Student: What surface of bacterial RNA polymerase sigma-70 factor does this minibinder cover?

Target: MTARIEKNHRQNMETVAYGLLDKISEGNQAAFKTLFFDWQPRIYRFIWLRVCNTEIAEDLVQETFFRLWKIRRQLPDSSNFTAFIFQIAHNLVIDWARKNKVQNRSLREMQLSEKSSHPASADTETDELETAISKCISTLPSRMQKAFILHRFENLTYKQIAKVMGISHKTVEKQISEALKRLRSELKKLDFL

Starting binder: MDDKDLIETLLKMFEIIIEIAKESGESKGRIKRLIRKYLKKLSNKTKLTKKEREELAEKFFNR

Predicted complex (target, then binder):
């Protein structure tokens, strides 16, 4: 049990099984199910940390894999797949955020007023931490969100993130350092430290 | 997501909190309290055995 948990933490972030993408490009549904089960938890976590809503995250995960299947004849090499699938998910989060800002402007104003005036609701303390971290992440610039999540939750190195995002690794380092500074400030305000 | 994926995500969140607490100069006693608090809440959300909780606590204390 413990070795399995450690293995999941440290080793499975970047590999696509040999030949799997070729089989998928040919329409092989069993190969696609294998990819879905391997990648769905990673894509779900990436999206959920940014939208902080289980139902929306589930919908966007389904849309991510639907788009992946639709373009299966144009999939990249295994070495570029991580960049490819997280870019699809990232674009869906951006599109959702744009639509959500327009539709939920007055609700957000109402939530800010109520938040300043009442205590924490009936969530468990673990739910409060998850929500606090996700909300702090969701306030970061979209590029910073992507870099931070890929580094801290998906275990990519700065160099790998730089390749995924098409920027310098010095810029990645700055993005992650700034994200941590903002998280520290917010968690201190909320008394989680 | 299944229990294993949830546990992994929560553990990464705990790593972030503990890292920030250490960098902010919090005492070792306070860091131990944070670790115990969050591991207990993890047990409430997932079905960890006592042995699994103890193994995770050792990892957090040794980091």
């Amino acid at each position: 049990m413990t070795a399995r948990i450690e293995k999941n933490h440290r080793q499975n972030m970047e590999t696509v099984a040999y030949g799997l993408l070729d089989k998928i490009s040919e329409g092989n549904q069993a190969a696609f199910k294998t990819l879905f089960f391997d990648w769905q938890p990673r894509i779900y976590r990436f999206i959920w940390l940014r939208v902080c809503n289980t139902e929306i995250a589930e919908d966007l995960v389904q849309e991510t894999f639907f788009r992946l299947w639709k373009i299966r004849r144009q999939l990249p090499d295994s070495s570029n797949f991580t960049a490819f699938i997280f870019q699809i998910a990232h674009n869906l989060v951006i599109d959702w955020a744009r639509k959500n800002k327009v539709q939920n402007r007055s609700l957000r104003e109402m939530q800010l007023s109520e938040k300043s005036s009442h205590p924490a609701s009936a969530d468990t303390e673990t739910d409060e931490l998850e929500t606090a971290i996700s909300k702090c992440i969701s306030t970061l610039p979209s590029r910073m969100q992507k870099a931070f999540i890929l580094h801290r939750f998906e275990n990519l190195t700065y160099k790998q993130i730089a390749k995924v995002m098409g920027i310098s690794h010095k810029t990645v380092e700055k993005q992650i350092s700034e994200a941590l500074k903002r998280l520290r400030s917010e968690l201190k305000k909320l008394d989680f430290l | 997501m299944d229990d294993k994926d949830l546990i992994e995500t929560l553990l990464k969140m705990f790593e972030i909190i503990i890292e920030i607490a250490k960098e902010s100069g919090e005492s070792k006693g306070r860091i131990k309290r944070l670790i115990r608090k969050y591991l207990k809440k993890l047990s409430n959300k997932t079905k960890l055995t006592k042995k699994e909780r103890e193994e995770l606590a050792e990892k957090f204390f040794n980091r």

Tutor: A largely helical, hydrophobic patch edged with charges, met mainly by the binder's first helix. Structures and outcomes here are computed, with no lab measurement.

Student: Will arginine in place of Lys12, histidine in place of Phe14 and isoleucine in place of Glu23 let the binder engage more strongly?

Tutor: No, far less strongly, by prediction. The originals meet target Phe153, Leu129 and Arg184 respectively. The variant cannot be placed reliably, so the cause is unclear.

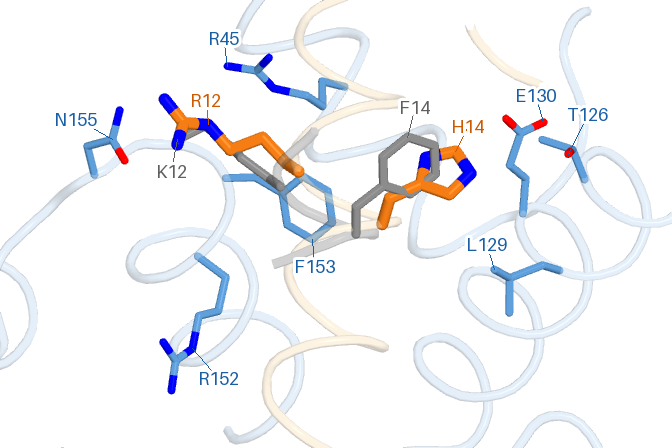
Arginine in place of Lys12 and histidine in place of Phe14, with target Leu129 and Phe153 (old side chains gray, new orange, target blue). Here and below, any dashes link polar atoms that lie close in one sampled model; the description keeps to bonds found in a majority of the models.

Student: How's binding affected by alanine in place of Leu10 and glutamate in place of Leu34?

Tutor: Negatively, as modelled. Little alanine gives up target Thr126 and Glu130, while glutamate brings charge against the target's nonpolar Phe192. Either could hurt.

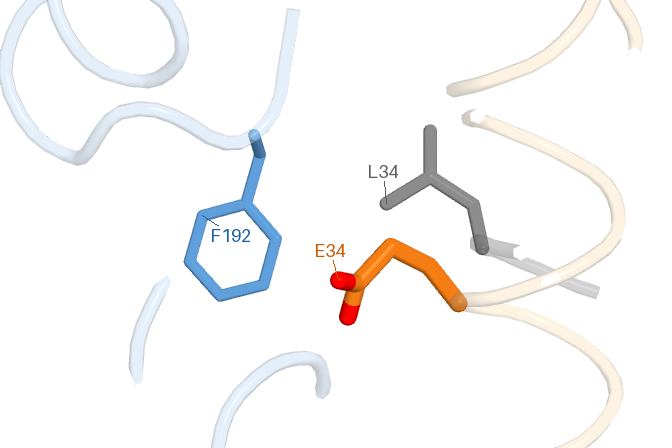
Glutamate in place of Leu34 by target Phe192, the old binder overlaid on the new pose.

Student: How does lysine in place of Glu8, with glutamate at 34 and phenylalanine in place of Tyr38, stack up against the running best?

Tutor: Far behind on predicted binding, with no dependable placement. Glu8 pairs with target Arg45, which lysine might repel.

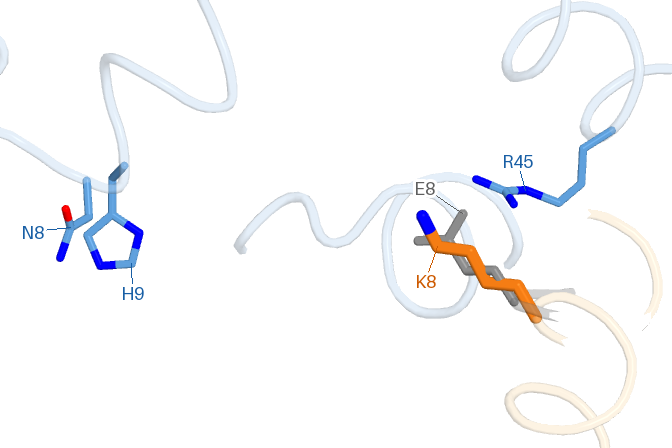
Lysine in place of Glu8, with target His9 and Arg45.

Student: Will tyrosine in place of Ile17 and phenylalanine in place of Tyr38 strengthen engagement?

Tutor: Yes, it's predicted stronger, and both changes enter the running best. Tyrosine keeps isoleucine's contact with target Leu129 and takes over Tyr38's hydrogen bond to the target's Phe192 backbone. Binder Ile20 also packs more widely, though neither change is tested alone.

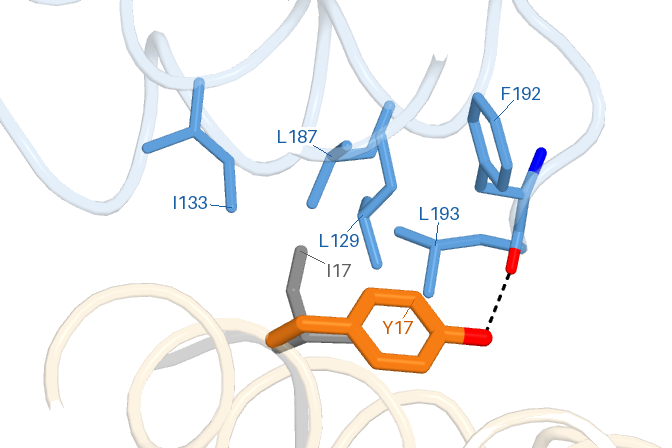
Tyrosine in place of Ile17, with target Leu129 and Phe192.

Student: How's binding affected by glutamate in place of Asp5, serine in place of Met13 and proline in place of Ser24?

Tutor: Negatively, by prediction. Position 5 still touches target Pro41, but serine lacks methionine's reach to target Phe153. Proline loses target Leu193 and may disturb the helix.

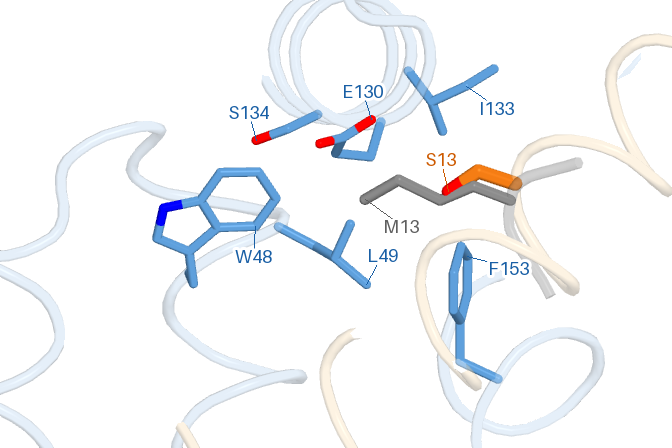
Serine in place of Met13, with target Ile133 and Phe153.

Student: How do isoleucine in place of Lys12, lysine in place of Ile16 and leucine in place of Ile20 compare with the running best?

Tutor: Far behind, as computed, and the pose is uncertain. Ile16 nestles against target Phe148, Arg152 and Phe153, probably a poor home for positive charge.

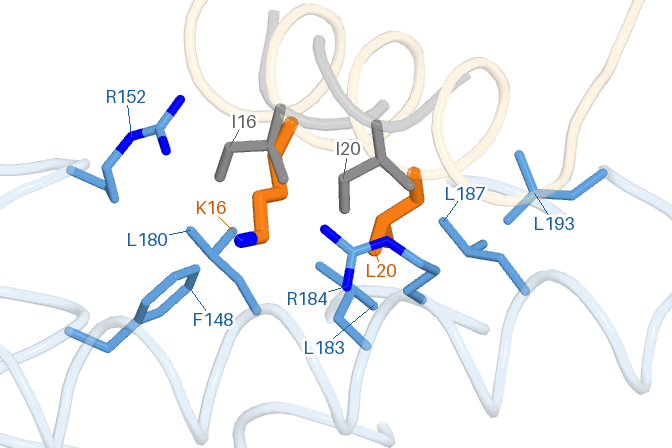
Lysine in place of Ile16 and leucine in place of Ile20, overlaid on the earlier pose by target Phe148 and Leu183.

Student: Will glycine in place of Asp5 and tryptophan in place of Tyr17 tighten binding?

Tutor: No, it's expected to weaken. Glycine loses target Pro41 and may loosen the helix. Tryptophan keeps the bond to target Phe192, but binder Ser24 slips off target Leu193.

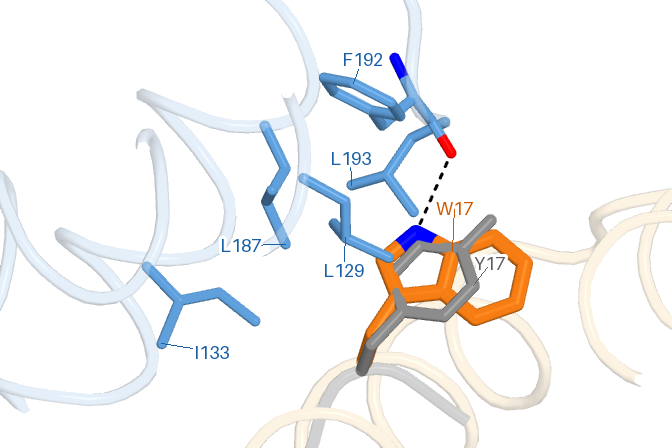
Tryptophan in place of Tyr17, with target Leu129 and Phe192.

Student: How's binding affected by serine in place of Phe14 and threonine in place of Ile20?

Tutor: Very negatively in the prediction, which finds no convincing fit. Phe14 covers target Leu129, and Ile20 sits among target Leu180, Leu183, Leu187 and Leu193. Smaller polar groups presumably suit these leucines poorly.

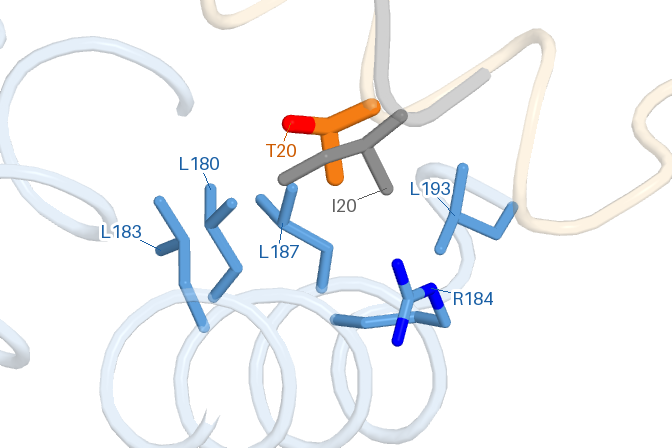
Threonine in place of Ile20, overlaid on the earlier pose by target Leu183 and Leu187.

Student: How do aspartate in place of Glu8 and histidine in place of Lys12 stack up?

Tutor: Roughly level on predicted binding, so the running best stays. Aspartate still pairs with target Arg45. Histidine keeps target Phe153 and trades a hydrogen bond to target Asn155 for one to the Arg152 backbone.

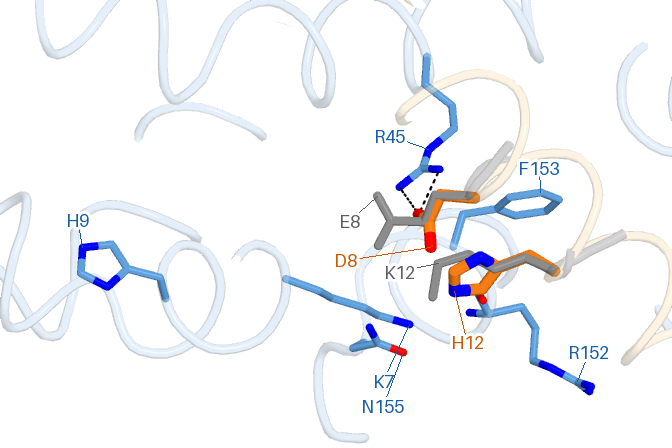
Aspartate in place of Glu8 and histidine in place of Lys12, with target Arg45 and Phe153.

Student: Will glutamate in place of Ile16 and arginine in place of Leu48 give a stronger hold?

Tutor: No, a far weaker one is predicted, without a trustworthy pose. Leu48, in a loop, has no lasting contact, so charge beside Ile16's aromatic partners is the likelier culprit.

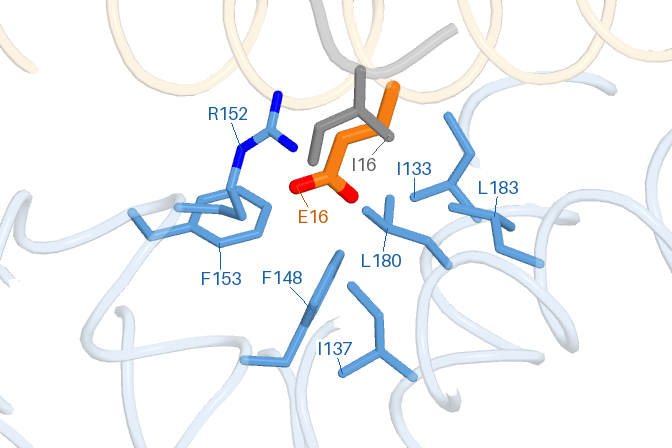
Glutamate in place of Ile16, overlaid on the earlier pose by target Phe148 and Phe153.

Student: How's binding affected by threonine in place of Phe38 and phenylalanine in place of Leu48?

Tutor: It isn't, really, as modelled, and neither is kept. Before and after, position 38 only grazes the target and 48 has no consistent partner.

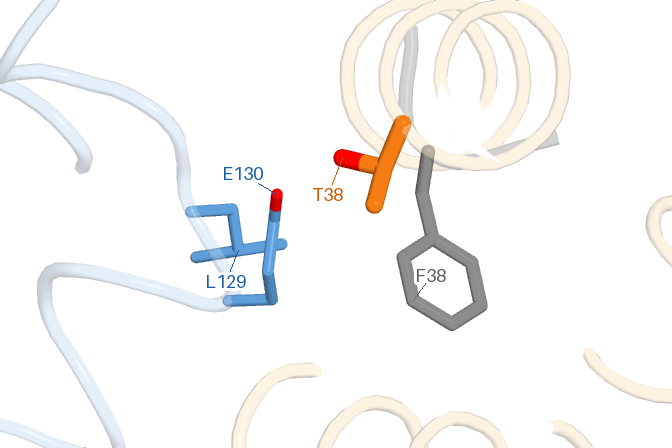
Threonine in place of Phe38 by target Leu129 and Glu130, the old binder overlaid on the new pose.

Student: Where do methionine in place of Lys12, tryptophan in place of Glu19 and alanine in place of Glu52 stand against the running best?

Tutor: Far behind, by prediction. Methionine and tryptophan touch the target but forfeit, respectively, a hydrogen bond to its Asn155 and a salt bridge to its Arg152. Those losses may matter, whereas Glu52 has no stable contact to lose.

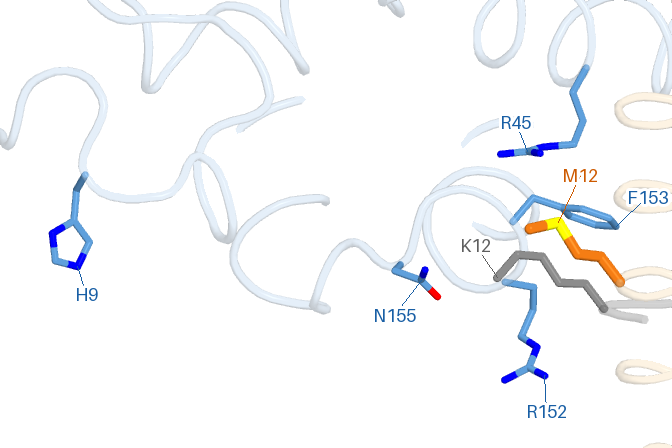
Methionine in place of Lys12, with target Phe153 and Asn155.

Student: Will lysine in place of Leu10, with aspartate in place of both Glu23 and Ser24, engage the target more strongly?

Tutor: No, about as strongly, as computed, so this step is dropped. Lysine adds a salt bridge to target Glu130. Position 23 loses its bridge to target Arg184, but 24 now pairs with target Arg184 and Lys188, perhaps compensating.

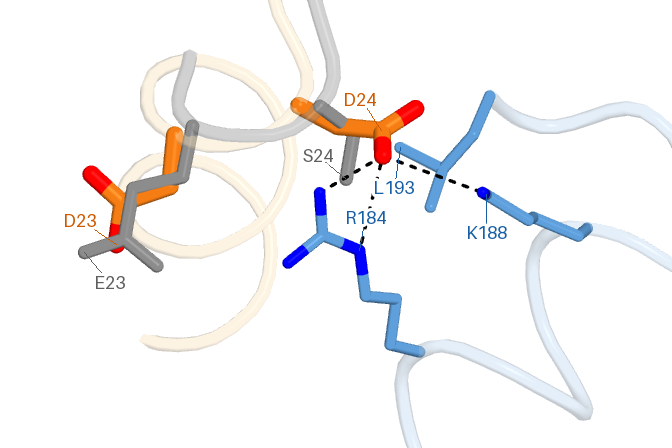
Aspartate in place of Glu23 and Ser24, with target Arg184 and Lys188.

Student: How's binding affected by threonine in place of Ile20 and arginine in place of Lys37?

Tutor: Very negatively, by prediction, with no reliable placement. Arginine preserves the charge that pairs with target Glu125, so suspicion again falls on threonine among the target's leucines.

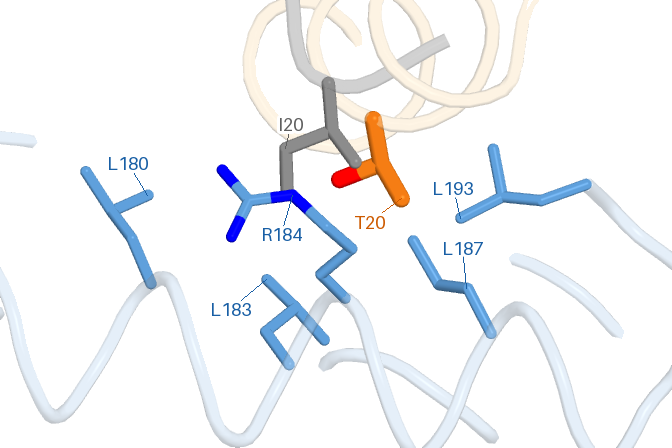
Threonine in place of Ile20, overlaid on the earlier pose by target Leu180 and Leu193.

Student: How do methionine in place of Glu8, phenylalanine in place of Lys12 and glutamate in place of Lys59 stack up?

Tutor: Behind the running best on modelled binding. Position 8 loses its salt bridge to target Arg45, and 12 its hydrogen bond to target Asn155. New bonds from 59 to the target's Met1 and Thr2 backbone apparently don't compensate.

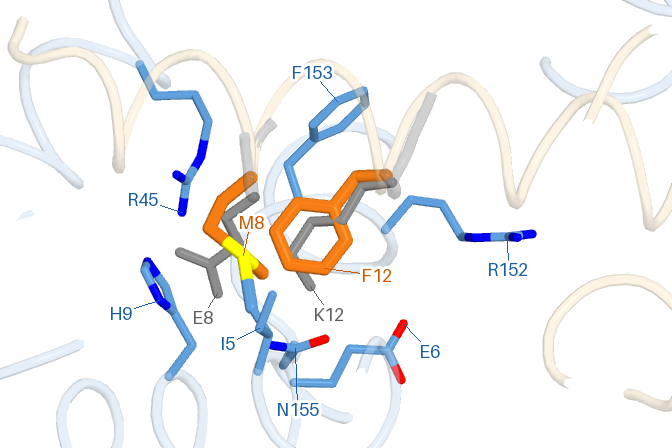
Methionine in place of Glu8 and phenylalanine in place of Lys12, with target Arg45 and Asn155.

Student: Will lysine in place of Arg30 and isoleucine in place of Leu56 strengthen binding?

Tutor: No, it's predicted about as strong, and neither stays. Arg30's links to target Glu125 and Asp191 vanish, suggesting they're dispensable. Position 56 makes no firm contact either way.

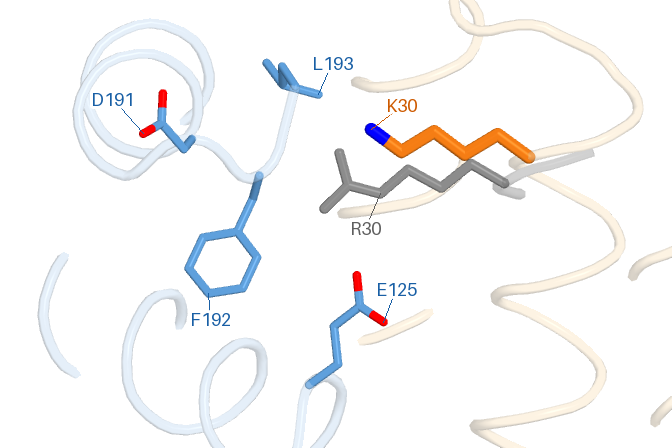
Lysine in place of Arg30, with target Glu125 and Asp191.

Student: How's binding affected by tyrosine in place of Lys12, glutamine in place of Glu23 and methionine in place of Leu34?

Tutor: Positively, by prediction, and all three are kept. Tyrosine retains target Phe153 and the Asn155 hydrogen bond, adding a bond to target His9 and packing against His9 and Arg45. Glutamine loses target Arg184, and methionine, like leucine, touches target Glu125. Tyrosine plausibly drives the gain, but this step doesn't isolate it.

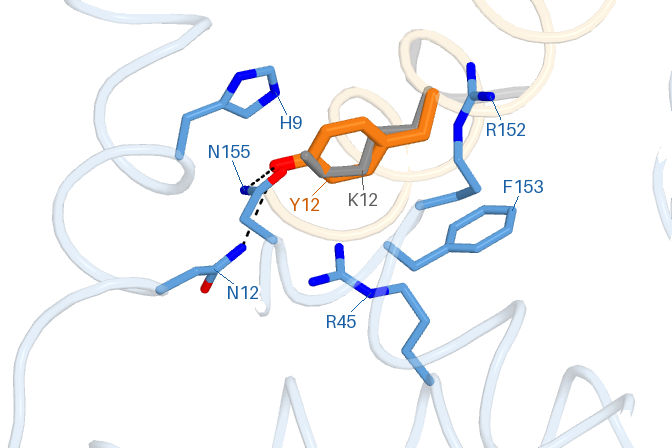
Tyrosine in place of Lys12, with target His9, Phe153 and Asn155.

Student: Which design is best overall?

Tutor: That one, predicted to bind far better than the start, with Tyr12, Tyr17, Gln23, Met34 and Phe38: MDDKDLIETLLYMFEIYIEIAKQSGESKGRIKRMIRKFLKKLSNKTKLTKKEREELAEKFFNR

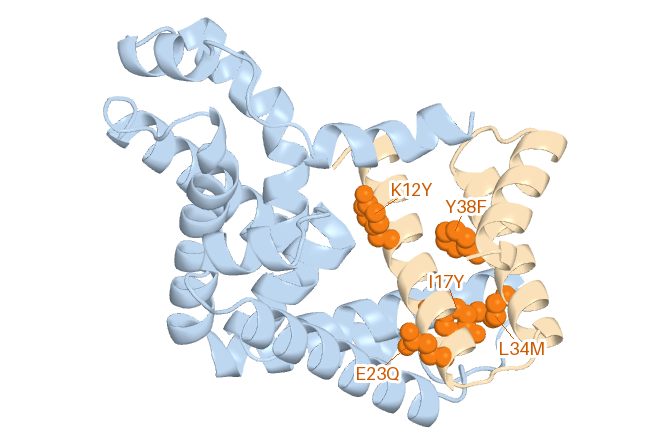
The final complex, target pale blue and binder pale orange, with changed side chains as orange spheres.

Student: What does this target want from a binder?

Tutor: The predictions favor a hydrophobic face on the first helix: Met13 against target Ile133, Phe14 against target Leu129, Ile16 against target Phe148 and Phe153, and Ile20 among the target's leucines. They favor tyrosines at 12 and 17, which both pack and hydrogen-bond, and acids at 8 and 19 facing target Arg45 and Arg152. Binder positions 23, 30 and 38 look tolerant.

Since changes come in groups, these are inferences, but the predictions argue against losing the salt bridges at 8 and 19, purely nonpolar side chains at 12 and, above all, charge at 16 or a small polar residue at 20.